Interviewer: The target is a DUF1450 domain-containing protein from Clostridium.

Target sequence: MIKRVGVKFCGNCNPHINTAFLLEQLKNSSRDMKFVCWEKNKYDILLLLNSCPVGCATRPEFDGPLVIVTSDSVNYLPVSFEKIVNEILKALRQKF

Starting binder: SEEMERLRRYQRMLGMFKYQLEKYGPKKFSKEELREKMREFHEIAREVHEMEGRGVPPSEIIKKLLEFKEKHREIIEEAMRVVEEERRQ

Predicted starting complex, target first:
Amino acid sequence: MIKRVGVKFCGNCNPHINTAFLLEQLKNSSRDMKFVCWEKNKYDILLLLNSCPVGCATRPEFDGPLVIVTSDSVNYLPVSFEKIVNEILKALRQKF
Amino acid sequence: SEEMERLRRYQRMLGMFKYQLEKYGPKKFSKEELREKMREFHEIAREVHEMEGRGVPPSEIIKKLLEFKEKHREIIEEAMRVVEEERRQ
């Protein structure tokens, strides 16, 4: 069964990474997930993609599983740029 | 590099503060208290972003974040503990 992942981006006021490109890498590296806009779709897991180290994306009302990505962390665990895609996918799969 | 890593830890601390307020704040604070704490978060997040964009040394940014930590110590310490617990779930 394919899980739906709702995606919300931050406002990009001081971006350290390109979150749109990051999302494309996630899409290209997984077949078990469908990434959808959080505003227009139902989803099973929420993914907050923040382009800076702080993470300013406002959490929407959603009671289900959440993964928070910042420019250098997944769920506030530090992650190198080279490993961040795999760590995001790992964190999402742990929420299945 | 060590100073930059230290700055990143404090920036993540600030993110954890926001997370604590958003998820658990409504049960612990009045609506007015929560709005003020969220306003304080947005103000320091903006200031840190602007300082970093101007090339302000990490040590100066860290001093500002330490002041924020001391002002909100109880919330921040609880936030860090809660985030660690939730990662293991």

Designer: Every structure and binding effect here is a prediction, however plausible, and none has been measured.

Interviewer: What does the replacement K18V do in the binder's first helix?

Designer: K18 lies against target C56 and hydrogen-bonds to the backbone of A57. Valine is predicted to diminish binding sharply, and no reliable bound arrangement emerges. A short, branched side chain probably lacks the reach for that backbone, and it has no donor to offer. The starting design remains the reference.

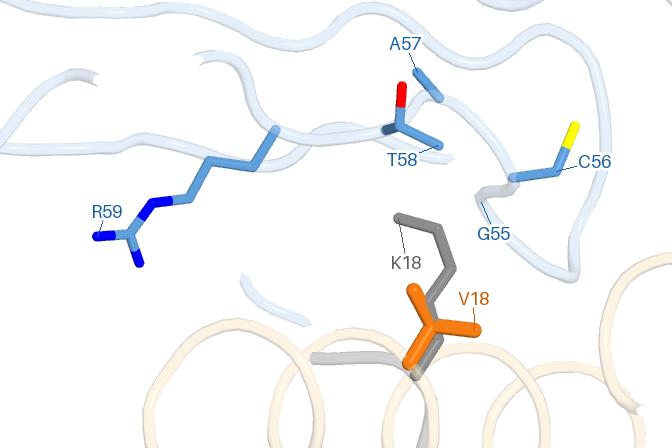
Binder K18V beside target C56 and A57, with the old side chain in gray, the new one in orange and target residues in blue. Here and below, any dashes link polar atoms that lie close in one sampled model; the text counts only contacts that most of the models share.

Interviewer: And G15I, in the same helix?

Designer: Binder G15 makes a backbone hydrogen bond to target Y76. With isoleucine, affinity is expected to fall steeply, and the complex cannot be modelled with confidence. Glycine probably lets the helix come very close to the target, leaving little room for a bulky side chain.

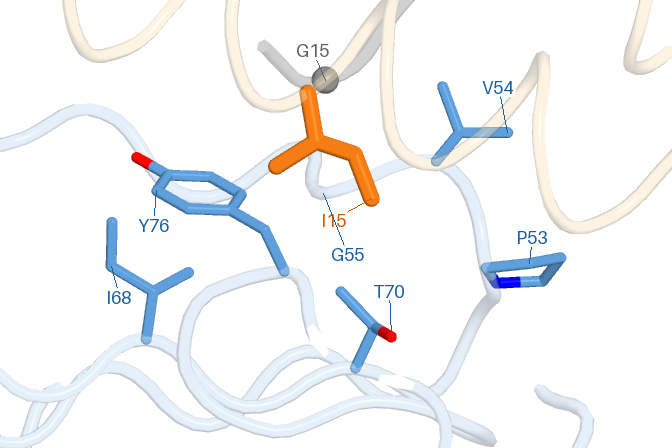
Binder G15I near target V54, G55 and Y76.

Interviewer: What about E52D in the second helix?

Designer: Binder E52 only grazes target N14 and H16. Shortening it leaves predicted binding about the same. D52 gains a hydrogen bond to H16, while binder F41 loses contact with target C56. These may offset each other, or a bond at the rim may simply be worth little. The reference keeps glutamate.

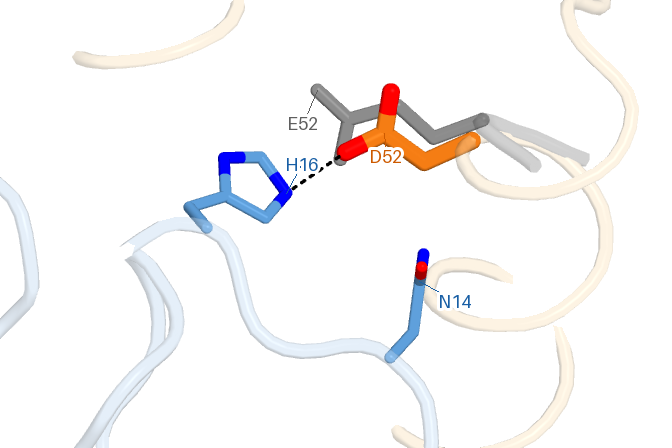
Binder E52D with target N14 and H16.

Interviewer: How does K18I fare?

Designer: It replaces the lysine that meets target C56 and the A57 backbone, and it is expected to reduce affinity. I18 makes no lasting contact with the target. Binder F41 also loses target V54 and C56, and binder V83 loses Y76. Without a polar tip at position 18, the binder seems to sit less snugly.

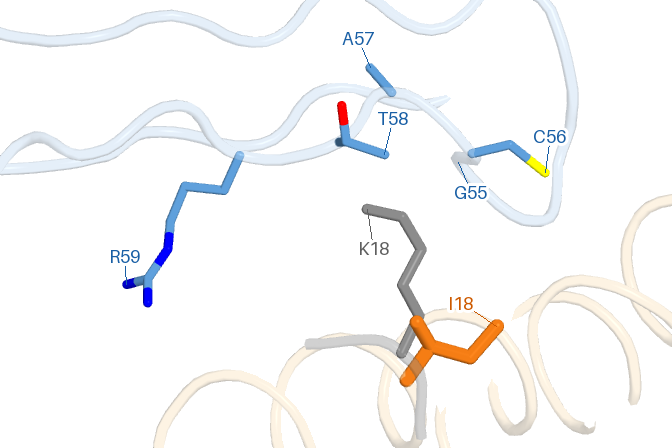
Binder K18I facing target G55 through R59.

Interviewer: What happens with R12L?

Designer: R12, in the binder's first helix, forms a salt bridge with target D72 and rests against Y76 and P78. Leucine is predicted to diminish binding greatly, leaving no dependable pose. It could offer hydrocarbon surface to those rings, but it has no charge to pair with D72, which is a likely cause.

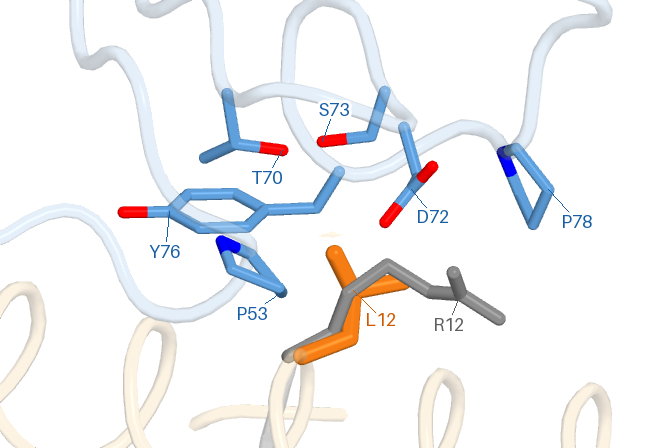
Binder R12L near target D72, Y76 and P78.

Interviewer: Threonine is polar. What does R12T give?

Designer: The same arginine goes, the one spanning target D72, Y76 and P78, and a large drop in affinity is expected. The binder's placement becomes uncertain. A hydroxyl on such a short side chain is probably no substitute for a positive charge on a long one.

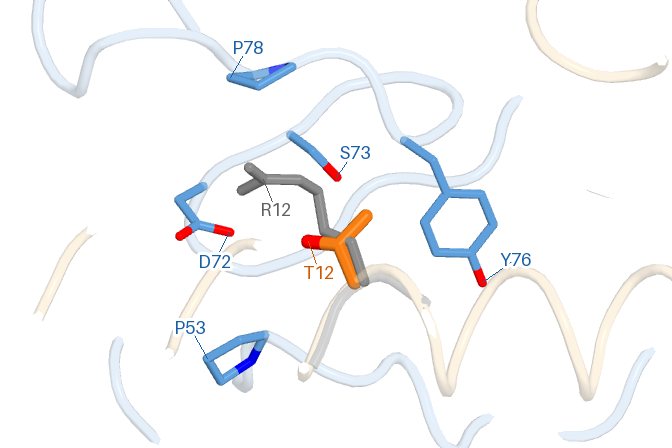
Binder R12T with target D72, S73, Y76 and P78.

Interviewer: And R12K, which keeps the charge?

Designer: Lysine takes over from the arginine at target D72, Y76 and P78, and it is predicted to diminish binding, though less severely. K12 keeps the salt bridge and the ring contacts and adds S73, while binder F41 loses target C56. Charge apparently preserves the pose. Arginine's flat guanidinium group may fit better, but the contacts don't fully explain the gap.

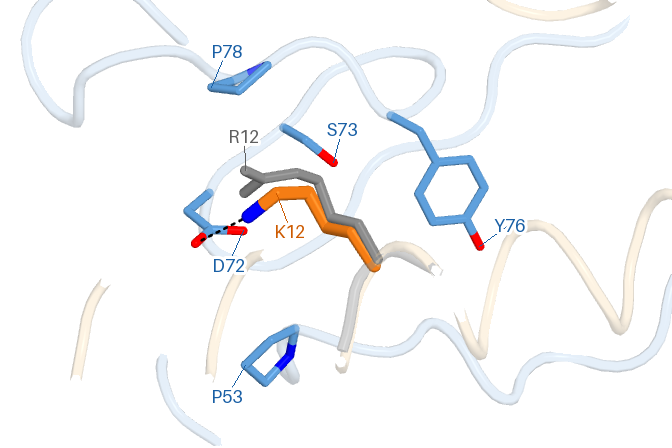
Binder K12 and the original arginine of R12K beside target D72, S73, Y76 and P78.

Interviewer: What about the opposite swap at position 18, K18R?

Designer: The lysine there touches target C56 and bonds to the A57 backbone. Arginine is expected to reduce affinity. R18 hydrogen-bonds to the backbones of G55 and A57 but gives up the contact with C56, and binder G15 and V83 both lose their contacts with target Y76. The broader tip may shift the helix, so an added hydrogen bond need not mean a better fit.

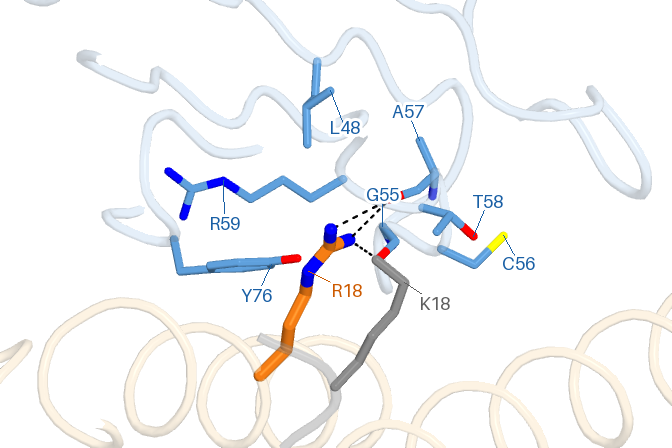
Binder R18 and the original lysine of K18R along target G55 through R59.

Interviewer: What does reversing a charge with E22K do?

Designer: Binder E22, further along the first helix, lies against target R59 and hydrogen-bonds to its backbone. Lysine is predicted to diminish binding. K22 has no persistent partner, and other contacts rearrange. Binder K18 gains backbone bonds to target G55 and C56 but stops nestling against C56, as does binder F41. Binder V83 picks up target L77, and G15 loses its bond to Y76. Lysine cannot accept a hydrogen bond as glutamate can, and R59 probably repels it.

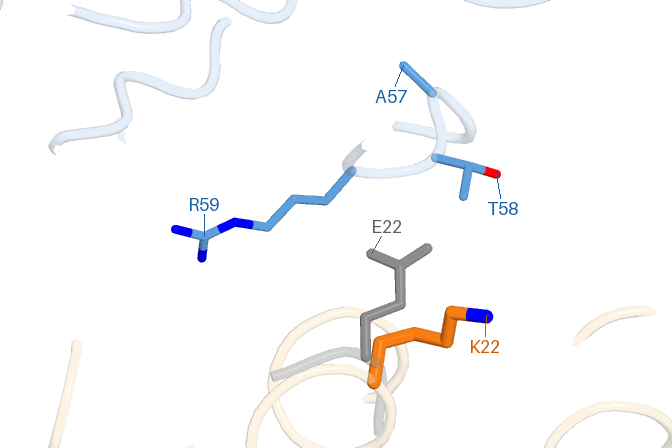
Binder E22K next to target A57, T58 and R59.

Interviewer: How does the design with G15D do?

Designer: Aspartate replaces the glycine whose backbone bonds to target Y76. Affinity is expected to drop a long way, with no trustworthy pose. Even this modest side chain may crowd the site, and burying a charge there would add to the cost.

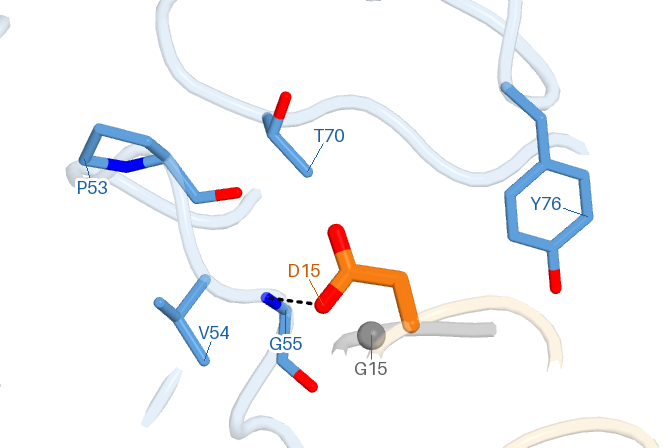
Binder G15D among target P53, V54, G55 and Y76.

Interviewer: What about an aromatic ring, R12F?

Designer: The arginine pairs with target D72 and leans on Y76 and P78. Phenylalanine is predicted to diminish binding heavily, and the binder finds no well-defined position. A ring might suit those cyclic neighbours, but it apparently cannot make up for the missing salt bridge.

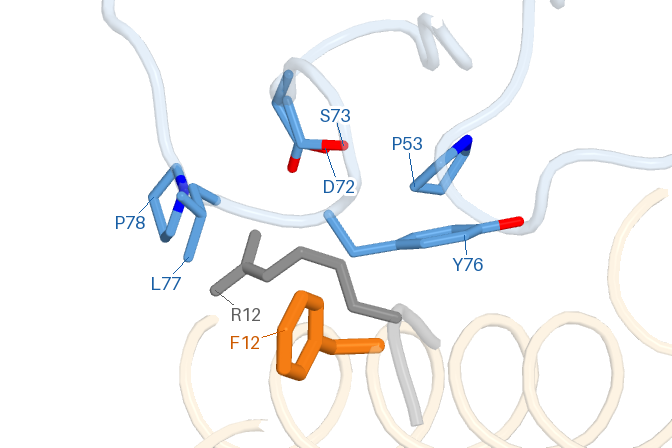
Binder R12F near target D72, Y76 and P78.

Interviewer: What does K69F do in the third helix?

Designer: Binder K69 has no regular contact with the target. Expected affinity is essentially unchanged. F69 doesn't reach the target either, which probably explains why so large a chemical change matters so little. It is not carried forward.

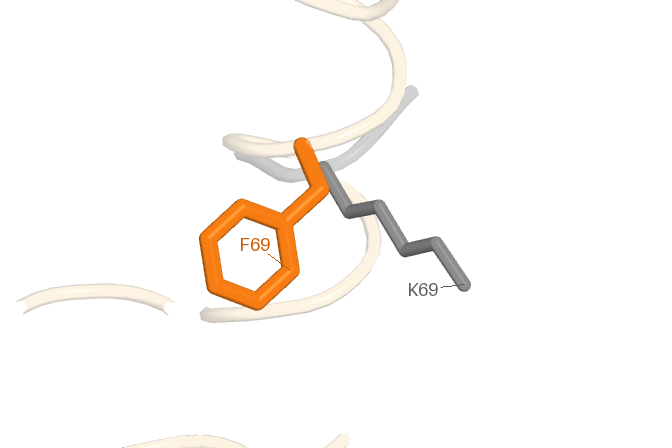
Binder K69F, with no target residue close enough to be drawn.

Interviewer: And F29Y?

Designer: F29 sits in a binder loop, clear of the target. Adding the hydroxyl makes no real difference to predicted binding. Y29 also stays outside the interface, with no target partner for the new group. The reference is still the starting design.

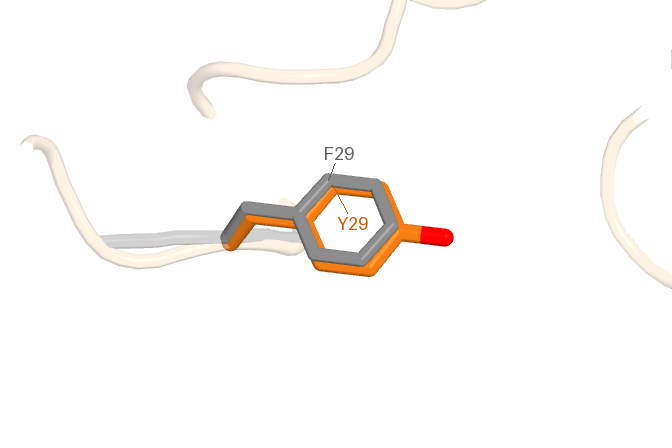
Binder F29Y, which has no target residue near enough to show.

Interviewer: What is the result for R12V?

Designer: Valine stands in for the arginine that contacts target D72, Y76 and P78. It is expected to reduce affinity drastically, and no convincing complex forms. Like leucine, threonine and phenylalanine, it is uncharged. Only arginine and lysine hold a pose, which suggests that pairing with D72 helps locate the binder.

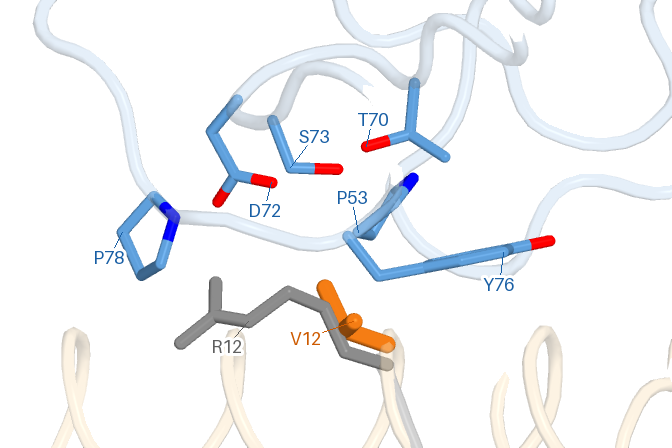
Binder R12V with target P53, D72, Y76 and P78.

Interviewer: Glutamate is longer than aspartate. What does G15E do?

Designer: Again the glycine bonded to target Y76 gains a side chain, and a major loss of binding is predicted. The pose is too uncertain to read contacts from. Since hydrophobic and acidic replacements fare alike, lack of space is the simplest inference.

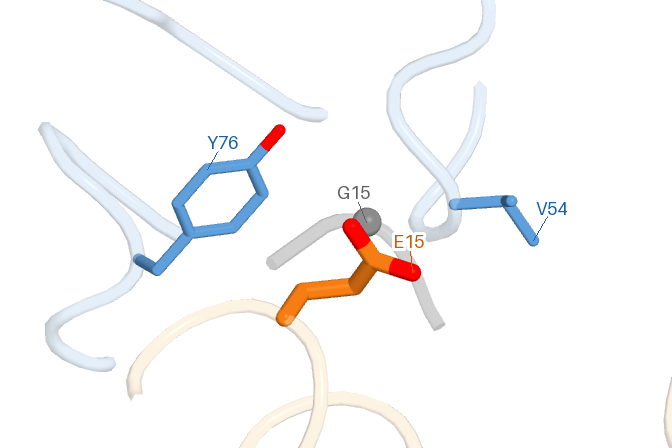
Binder G15E beside target V54 and Y76.

Interviewer: What about V83H?

Designer: V83, in the binder's third helix, touches target Y76. Histidine is predicted to boost binding, and this design becomes the reference. H83 stays against Y76 and adds a hydrogen bond to the backbone of N75. Its ring probably reaches surface that valine cannot. Binder G15 loses its bond to Y76 despite the gain, which suggests that glycine matters more for its size than for that bond.

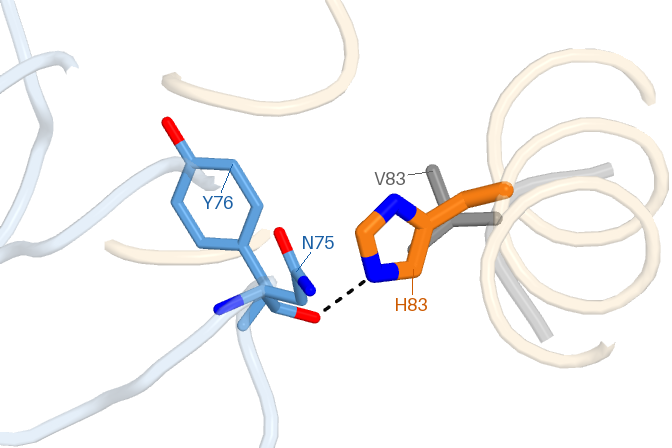
Binder V83H with target N75 and Y76.

Interviewer: Building on that reference, what does H83Y do?

Designer: It replaces the histidine that touches target Y76 and bonds to the N75 backbone. Tyrosine is expected to enhance affinity further, so it is carried forward. Y83 gives up the hydrogen bond and lies against both N75 and Y76, while binder E86 gains a salt bridge with target K95. A larger ring covering more surface may be what counts, although the new salt bridge could contribute too.

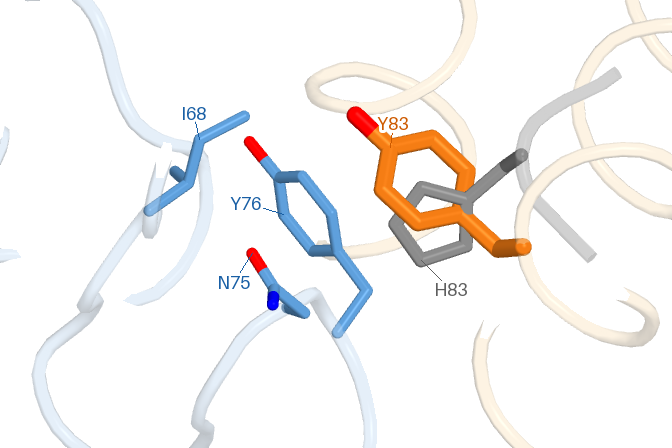
Binder H83Y near target I68, N75 and Y76.

Interviewer: Which design is best overall?

Designer: That last one, which differs from the start only by V83Y. It is predicted to bind far better than the starting design, with a confidently modelled interface.

Final binder: SEEMERLRRYQRMLGMFKYQLEKYGPKKFSKEELREKMREFHEIAREVHEMEGRGVPPSEIIKKLLEFKEKHREIIEEAMRVYEEERRQ

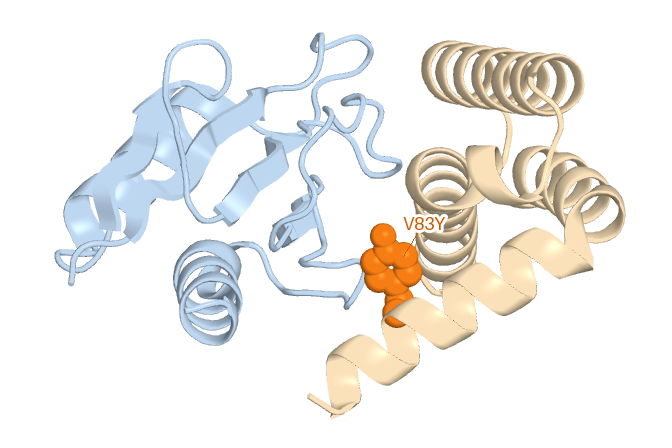
The whole final complex, with the target in pale blue, the binder in pale orange and the changed side chain, Y83, as orange spheres.

Interviewer: So what does this target want from a binder?

Designer: The predictions favor a helix fitted closely between the target's loop from P53 to R59 and its stretch from D72 to P78. On the binder, they favor arginine at 12 to pair with D72 and lie against Y76 and P78, and glycine at 15, where space seems scarce. They prefer lysine at 18 for C56 and the A57 backbone, and glutamate over lysine at 22, beside R59. At 83 they favor an aromatic ring against N75 and Y76, with tyrosine ahead of histidine and both ahead of valine.

Other binder residues support the modelled interface, though no replacement tests them. Y19 contacts target L48, I68, Y76 and the loop around A57. Q11, L14 and F41 gather around target V54, H49 bonds to C13 and N14, and E86 and R87 reach K95 and L77, respectively.

The predictions argue most strongly against an uncharged residue at 12, a bulky or acidic one at 15, and valine at 18. Even exchanging lysine and arginine at 12 or 18 costs predicted affinity. The replacements tried at 29, 52 and 69, away from the interface or at its rim, make little difference.